Designing an antibody against a HicA family toxin

The target is a HicA family toxin from a type II toxin-antitoxin system of Pseudomonadota. The site is a patch of beta strands and their connecting loops, bordered by helices, where charged side chains lie among nonpolar ones. The binder is an antibody Fv. All structures and binding effects described here are computed, and none has been measured.

Target sequence: MGNIPVLKPREVVALLEILGFTEIRQRGSHKQFRHPDGRCTTVPFHAGRDISPVLLRQIAKDIGMTVGELLKFLV

Starting design: VH: QVQLVQSGAEVKKPGASVKVSCKASGYTFTSLLIHWVRQAPGQGLEWMGYIDPKRDETKYAQNFQDRVTMTRDTSISTAYMELSRLRSDDTAVYYCAREGKDGPEITGLGYWGQGTTVTVSS VL: DIVMSQSPSSLSASVGDRVTITCKSSQSLYQSGIDENDLAWYQQKPGKSPKLLIYWASNRVSGVPDRFSGSGSGTDFTLTISSLQPEDFATYYCQQRKRLSTFGQGTKLEIK

Backbone model:
Amino acid sequence: MGNIPVLKPREVVALLEILGFTEIRQRGSHKQFRHPDGRCTTVPFHAGRDISPVLLRQIAKDIGMTVGELLKFLV
Amino acid sequence: QVQLVQSGAEVKKPGASVKVSCKASGYTFTSLLIHWVRQAPGQGLEWMGYIDPKRDETKYAQNFQDRVTMTRDTSISTAYMELSRLRSDDTAVYYCAREGKDGPEITGLGYWGQGTTVTVSS
Amino acid sequence: DIVMSQSPSSLSASVGDRVTITCKSSQSLYQSGIDENDLAWYQQKPGKSPKLLIYWASNRVSGVPDRFSGSGSGTDFTLTISSLQPEDFATYYCQQRKRLSTFGQGTKLEIK
């Protein structure tokens, strides 16, 4: 396995927006995202807290991608 | 206020194409998807596809994949649906519809055009 | 593709009656990523465009009377009208949006 980076919440949100996801709801610090085709996921958005590799993997799974595929959209 | 105004009724022969327009007003056209839904006489609603006006990206229902084209012109806030190789069973009212305004309501079709009747007869 | 089946196909009822319409999907509509069921309900009167009533199975759109309620999860969903009014006689449709979209075939509600 390659190294999975630790990303900031803002970076993960940017990836989702590039992929065509839109924030549809925020529950507390959790931002919920939807793609027009029906795919959905949630991103915890806490100042100073990074997105763990485990959570990044779950987000990728929710949207039907591998982490490797998702990371290709990093700016 | 949000409004979707569609082009007028069309009469076509089998084998022809039809292009229905849907002019949007009362919101930022590129901010929300336009869906196309049809309804044959006495029948239920049939989803045809959507266009994302910001990204110019489309998805079509499998039954229409090879005959439908959805486009838009952002300069006049208008979406289009073109259906080719028309058959008599394409006779229907064709609607454009926009997703709900914000947040969770975006998962439903909150605003609808008035419908465009397309009649395909030999 | 997710198939949506409504029952009954039609029903007759009187003003003041409680009415229940059901919708079944061939696959679960549950979205684990956001913990919601991606099911909407619509009302359509003759000659009119459809009107969105309910989204995410149970959330009423602003302005929809509270006599309309949605419930259910997974593959089984219901729309309930607690006390029918004269303006409620229409055809009702469910719609899934978890995988692109499909509508149920509709339920026609007629005055008795």

Residues are numbered sequentially along each chain, without an antibody numbering scheme. Each mutant is compared with the parent, the best design so far, which at first is the starting design.

What happens with heavy-chain Ile106→Thr in CDR-H3 and light-chain Arg97→Ser in CDR-L3?

Result: The mutant scores below the parent. Ile106 rests against target Ile24, whereas the smaller, more polar threonine hardly reaches it. Ser97 keeps the hydrogen bond to target Arg34, which uses the binder's backbone. Lost nonpolar contact is a plausible cause, though the changes are not tested separately.

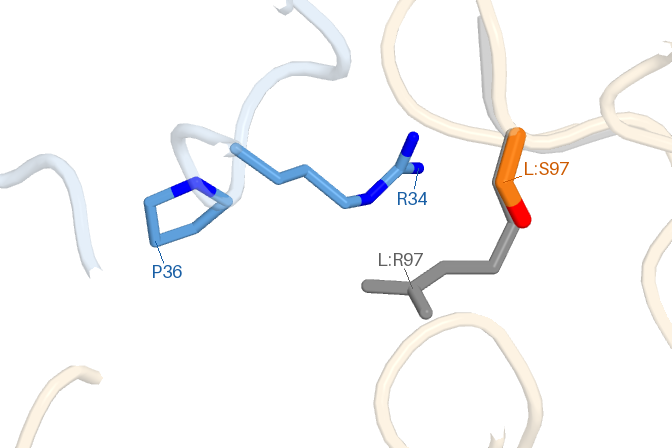
Light-chain Arg97→Ser near target Arg34 and Pro36, with the old side chain gray, the new one orange and target residues blue. Each close-up shows one of several predicted models, with close polar atoms joined by dashes; the text counts only contacts that most of the models share.

How does heavy-chain Tyr50→Asn in CDR-H2 fare with light-chain Asp38→Arg in CDR-L1?

Result: The pair is predicted to weaken binding greatly. In the parent, Tyr50 lies against target Pro36, and Asp38 forms a salt bridge with target Arg34. The mutant cannot be placed reliably, but it probably suffers from losing the aromatic ring and bringing two positive charges together.

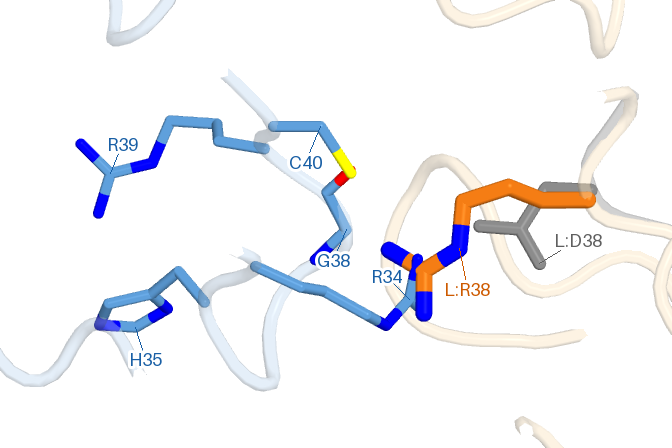
Light-chain Asp38→Arg, laid onto the parent's pose, near target Arg34, Gly38 and Cys40.

What about heavy-chain Tyr50→Asp with heavy-chain Gly103→Val in CDR-H3?

Result: This mutant scores far below the parent. Asp50 gives up the contact with target Pro36, and Val103 loses glycine's faint touch on target Ile24. Other contacts shift: heavy-chain Glu99 gains a salt bridge with target Arg34, but heavy-chain Ile106 leaves target Ile24 and light-chain Gln31 leaves target Cys40. A new salt bridge need not mean a better interface.

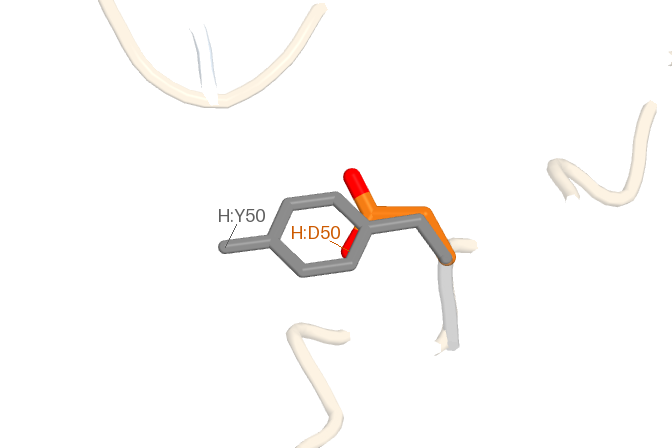
Heavy-chain Tyr50→Asp, with the parent laid onto the mutant's pose.

What follows from light-chain Gln31→Leu in CDR-L1 and light-chain Trp56→Gln in CDR-L2?

Result: These changes are expected to reduce affinity sharply. The parent's Gln31 hydrogen-bonds to the backbone of target Gly38 and touches Cys40, while Trp56 covers target Ile24 and Arg25. The mutant's pose is uncertain, but leucine's side chain cannot hydrogen-bond, and glutamine offers much less surface than tryptophan.

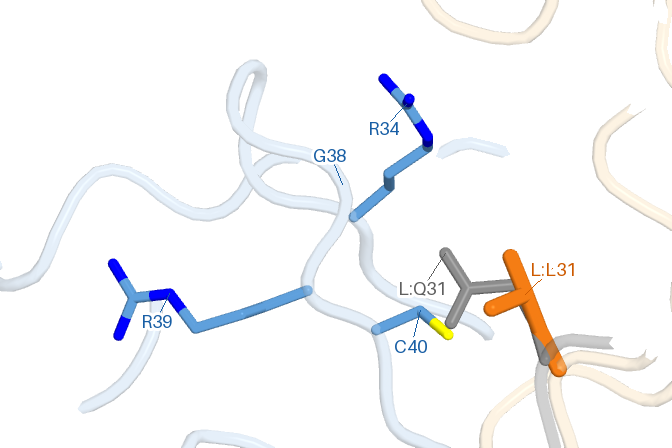
Light-chain Gln31→Leu near target Arg34, Gly38, Arg39 and Cys40.

How do heavy-chain Arg55→His in CDR-H2 and light-chain Glu36→Trp in CDR-L1 affect the design?

Result: It is predicted to bind far more weakly. Arg55 had hydrogen-bonded to the backbone of target Glu17 and Ile18 in a helix, and Glu36 had formed salt bridges with target Arg25 and Arg27. No dependable structure emerges. Histidine's shorter reach may matter, as may the loss of a negative charge beside the target's arginines.

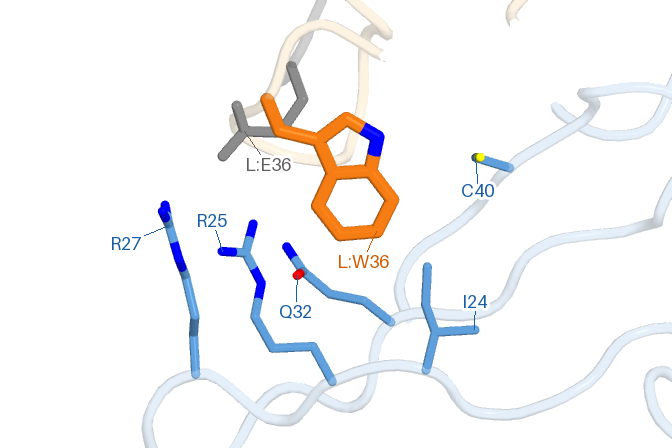
Light-chain Glu36→Trp near target Ile24, Arg25 and Arg27.

What if heavy-chain Gly103→Asp accompanies light-chain Arg97→Ser?

Result: The combination scores far below the parent. Ser97 again keeps its backbone bond to target Arg34, while Asp103 finds no lasting partner. Heavy-chain Glu99 and Glu105 gain contacts with target Arg34 and Arg25, respectively, but heavy-chain Ile106 comes away from target Ile24. Replacing a flexible glycine beside the rigid heavy-chain Pro104 may distort CDR-H3.

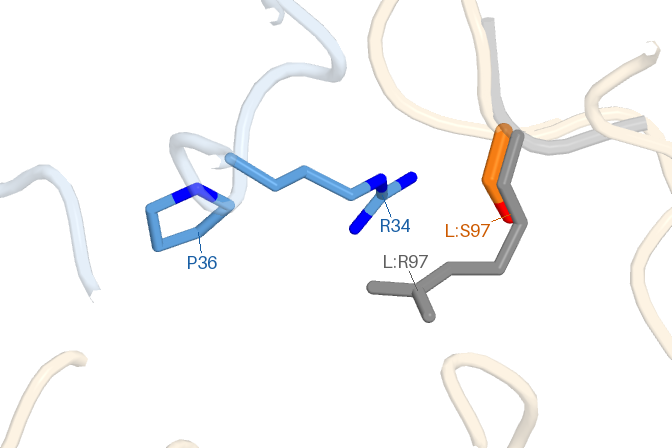
Light-chain Arg97→Ser beside target Arg34 and Pro36.

What is the effect of light-chain Gly33→Glu in CDR-L1 with light-chain Arg97→Glu?

Result: They are predicted to impair binding severely. Both original residues hydrogen-bond through their backbones, Gly33 to target Thr42 and Arg97 to target Arg34. Reversing the positive charge near Arg34 looks attractive, yet the mutant has no trustworthy pose. One possibility is that Glu33 crowds the strand or is repelled by nearby target Asp62.

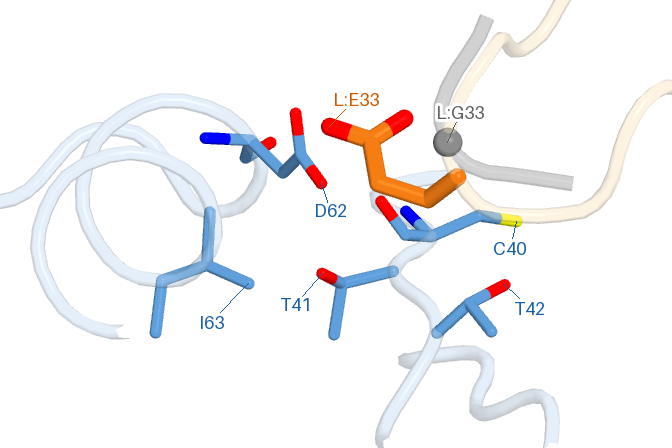
Light-chain Gly33→Glu, laid onto the parent's pose, near target Thr41, Thr42 and Asp62.

Where does heavy-chain Gly103→Val with light-chain Arg97→Thr rank?

Result: It scores far below the parent. There, Gly103 only grazes target Ile24, and Arg97 bonds to target Arg34 through backbone that threonine also has. These contacts do not explain the drop, and the mutant's own are unresolved, although a branched valine next to proline could strain CDR-H3.

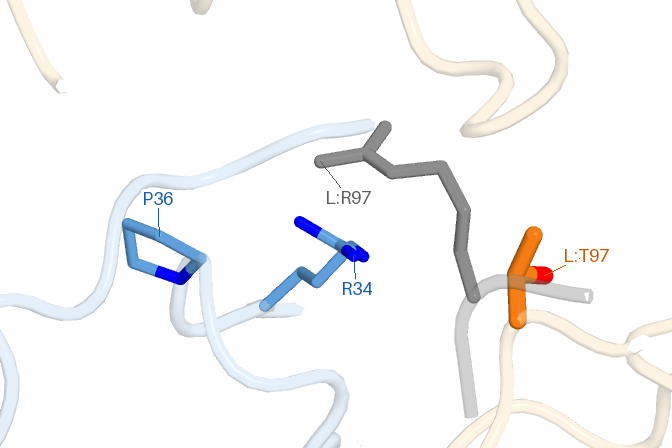
Light-chain Arg97→Thr near target Arg34 and Pro36.

What comes of heavy-chain Arg55→Leu with light-chain Gly33→Asp?

Result: The pair is expected to reduce affinity greatly, and the complex cannot be modelled with confidence. Leucine cannot reproduce arginine's hydrogen bonds to the target helix. Aspartate, like glutamate earlier, adds bulk and negative charge where Gly33 approaches target Thr42. Either change could contribute.

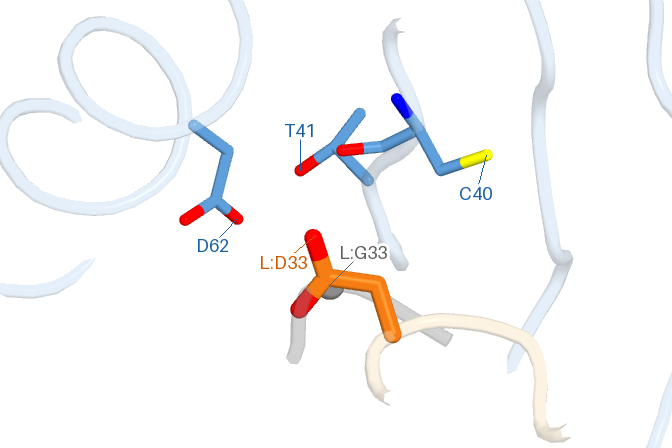
Light-chain Gly33→Asp near target Cys40, Thr41 and Asp62.

What happens with the neighbouring heavy-chain changes Gly103→Leu and Pro104→Gly?

Result: The mutant is predicted to bind more tightly and becomes the parent, carrying both changes forward. Leu103 has no persistent contact and Gly104 only brushes target Ile24, so the benefit appears indirect. Heavy-chain Ile106 gains a backbone-to-backbone hydrogen bond with target Ile24, heavy-chain Glu105 settles against target Arg25, and light-chain Ile34 meets target Thr41, although heavy-chain Thr107 leaves target Arg34. Exchanging proline for glycine may let the loop align with the target strand, but this pair does not isolate that effect.

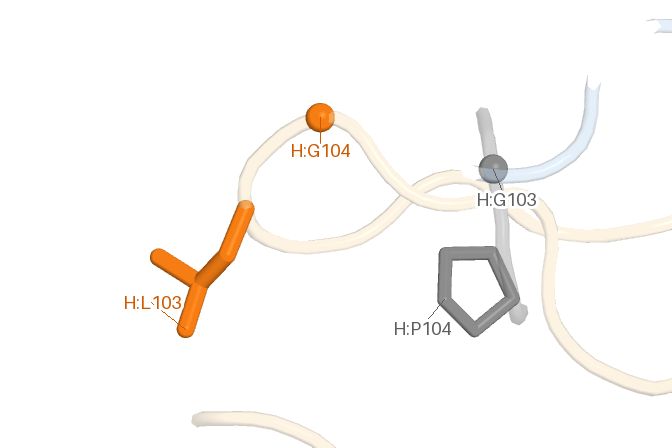
Heavy-chain Gly103→Leu and Pro104→Gly, with the previous parent laid onto the mutant's pose.

How does this parent respond to heavy-chain Glu105→Tyr in CDR-H3 and light-chain Ile34→Leu in CDR-L1?

Result: The changes are predicted to weaken binding greatly. Tyr105 still lies against target Arg25. Leu34 keeps isoleucine's contacts with target Gln32 and Cys40, trades Thr41 for Ile24, and adds backbone hydrogen bonds to Arg25 and Gln32. The contacts do not account for so large a loss.

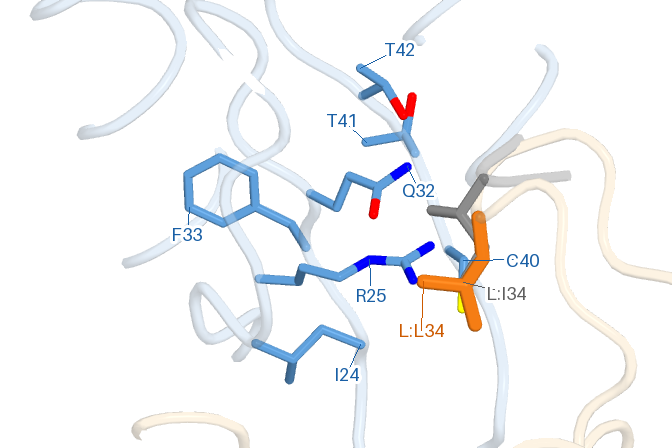
Light-chain Ile34→Leu among target Ile24, Arg25, Gln32, Cys40 and Thr41.

What about heavy-chain Leu33→Ala in CDR-H1 with heavy-chain Leu103→Gly?

Result: This mutant scores far above the parent and replaces it, so both changes are kept. Ala33 touches target Pro36 as leucine did, and position 103 remains without a stable contact. Target Asp37 gains a contact with heavy-chain Tyr50 and a salt bridge with heavy-chain Lys59. The smaller alanine may let this target loop sit closer to CDR-H2, though restored flexibility at position 103 could also help.

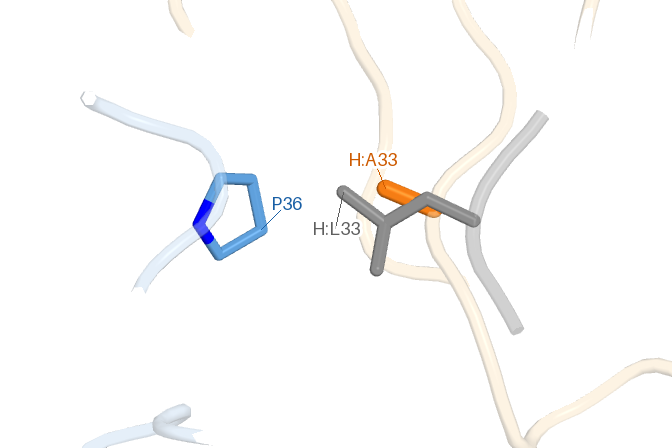
Heavy-chain Leu33→Ala beside target Pro36.

What do heavy-chain Glu105→Gln and light-chain Gln31→Glu do together?

Result: Predicted binding is about the same, and the parent stays. Gln105 maintains the contact with target Arg25, suggesting that a negative charge is not essential here. Glu31 still touches target Cys40 but loses the hydrogen bond to the Gly38 backbone, presumably because glutamate lacks glutamine's donor group.

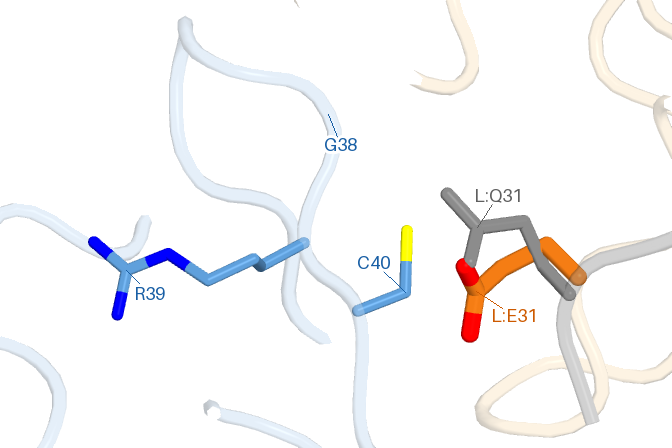
Light-chain Gln31→Glu near target Gly38, Arg39 and Cys40.

How does heavy-chain Ser31→Gly in CDR-H1 fare with heavy-chain Arg55→Asn?

Result: The mutant scores about level with the parent and is not adopted. Position 31 skims target Thr22 either way. Asn55 loses the hydrogen bonds to target Glu17 and Ile18 and scarcely reaches Gly20. Those bonds therefore seem dispensable in this parent, which suggests that the earlier Arg55 mutants may have suffered mainly from their light-chain changes.

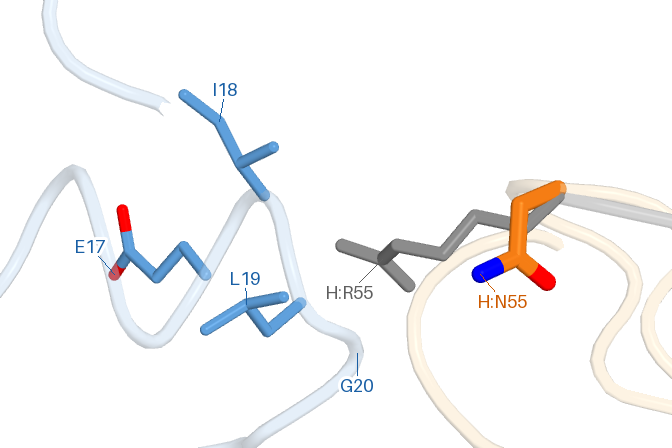
Heavy-chain Arg55→Asn near target Glu17, Ile18, Leu19 and Gly20.

What if CDR-L1 takes light-chain Ser32→Lys and Asp38→Glu?

Result: Affinity is expected to stay much the same, so the parent is retained. Position 32 trades a marginal contact with target Asp62 for one with Gln58. Glu38 preserves the salt bridge with target Arg34 and also leans against it. Set beside the earlier arginine mutant, this suggests that charge matters more than length at position 38.

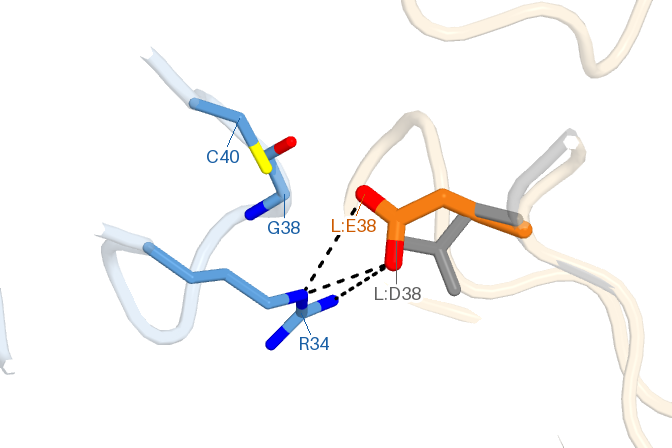
Light-chain Asp38→Glu near target Arg34, Gly38 and Cys40.

What follows from heavy-chain Ile106→Val with light-chain Lys98→Asn in CDR-L3?

Result: The mutant scores about the same, and neither change is kept. Valine retains both the backbone hydrogen bond and the nonpolar contact with target Ile24. The similarly sized threonine hardly reached Ile24 in the starting design, so nonpolar character may be what counts. Position 98 stays at the fringe of target Asp37, Gly38 and Arg39.

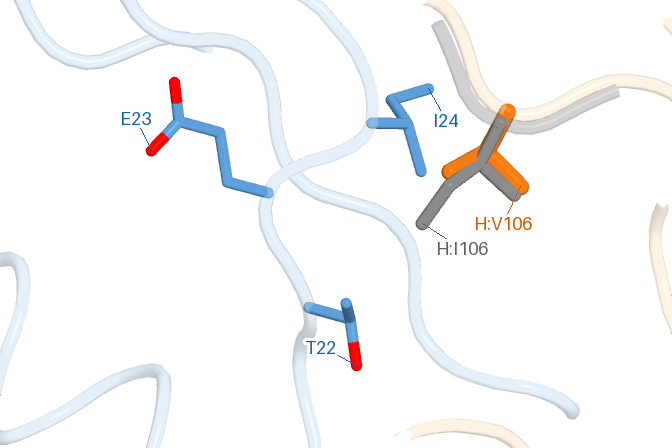
Heavy-chain Ile106→Val beside target Thr22, Glu23 and Ile24.

What is the effect of heavy-chain Glu105→Arg with light-chain Ile34→Phe?

Result: The pair is predicted to impair binding, and the parent stands. Arg105 still touches target Arg25 but brings a like charge close to it. Phe34 trades target Thr41 for Ile24, while light-chain Gly33 loses its backbone-to-backbone bond with target Thr42. Charge repulsion and displacement of CDR-L1 by the larger ring are both plausible causes.

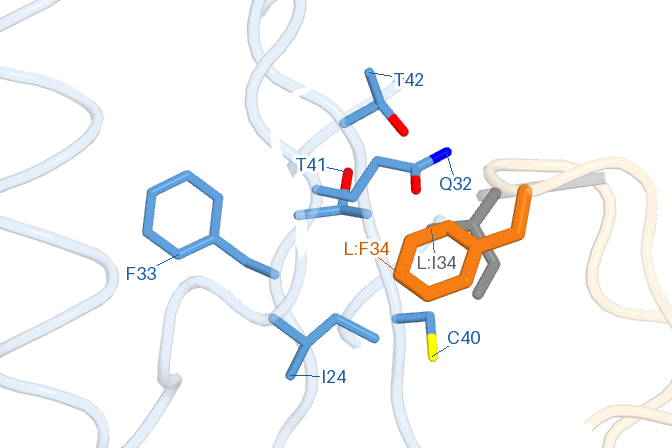
Light-chain Ile34→Phe among target Ile24, Gln32, Cys40, Thr41 and Thr42.

The best design overall carries heavy-chain Leu33→Ala and Pro104→Gly, with heavy-chain position 103 back at its original glycine. It is predicted to bind far more tightly than the starting design, and its interface is modelled with confidence.

Final design: VH: QVQLVQSGAEVKKPGASVKVSCKASGYTFTSLAIHWVRQAPGQGLEWMGYIDPKRDETKYAQNFQDRVTMTRDTSISTAYMELSRLRSDDTAVYYCAREGKDGGEITGLGYWGQGTTVTVSS VL: DIVMSQSPSSLSASVGDRVTITCKSSQSLYQSGIDENDLAWYQQKPGKSPKLLIYWASNRVSGVPDRFSGSGSGTDFTLTISSLQPEDFATYYCQQRKRLSTFGQGTKLEIK

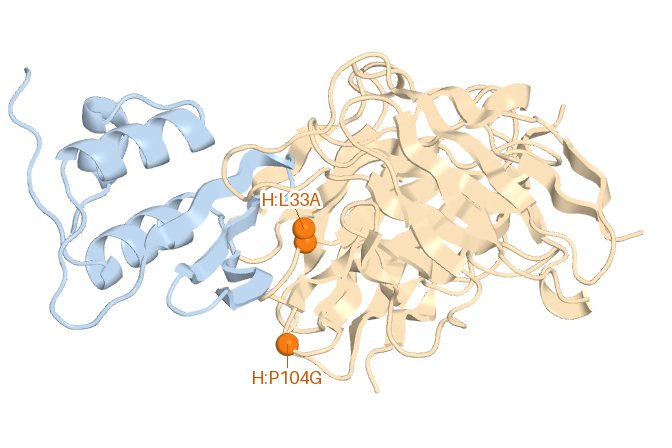
The final complex, with the target pale blue, the binder pale orange, and heavy-chain Leu33→Ala and Pro104→Gly marked by orange spheres.

The predictions favor a binder that meets this target's arginines with acidic side chains. Light-chain Glu36 pairs with target Arg25 and Arg27, while heavy-chain Glu99 and either aspartate or glutamate at light-chain position 38 pair with target Arg34. Target Ile24 is best served by nonpolar cover from light-chain Trp56 and from isoleucine or valine at heavy-chain position 106, whose backbone also bonds to it. Glycines at heavy-chain positions 103 and 104 appear to suit that arrangement.

Around target Pro36 and Asp37, the favored combination is a small heavy-chain Ala33, an aromatic Tyr50 and a positive Lys59, with light-chain Leu100 bonding backbone to backbone with Asp37. Along target Cys40 to Thr42, it is light-chain Gly33 and Ile34, with glutamine or glutamate at light-chain position 31.

Because the changes came in pairs, the warnings are inferences. The predictions argue against removing the light-chain acids that face the arginines, replacing heavy-chain Tyr50 or light-chain Trp56 with smaller polar residues, and putting an acid at light-chain position 33. They also disfavor replacing heavy-chain Gly103 while proline follows it, and combining a large residue at heavy-chain position 105 with a differently shaped side chain at light-chain position 34.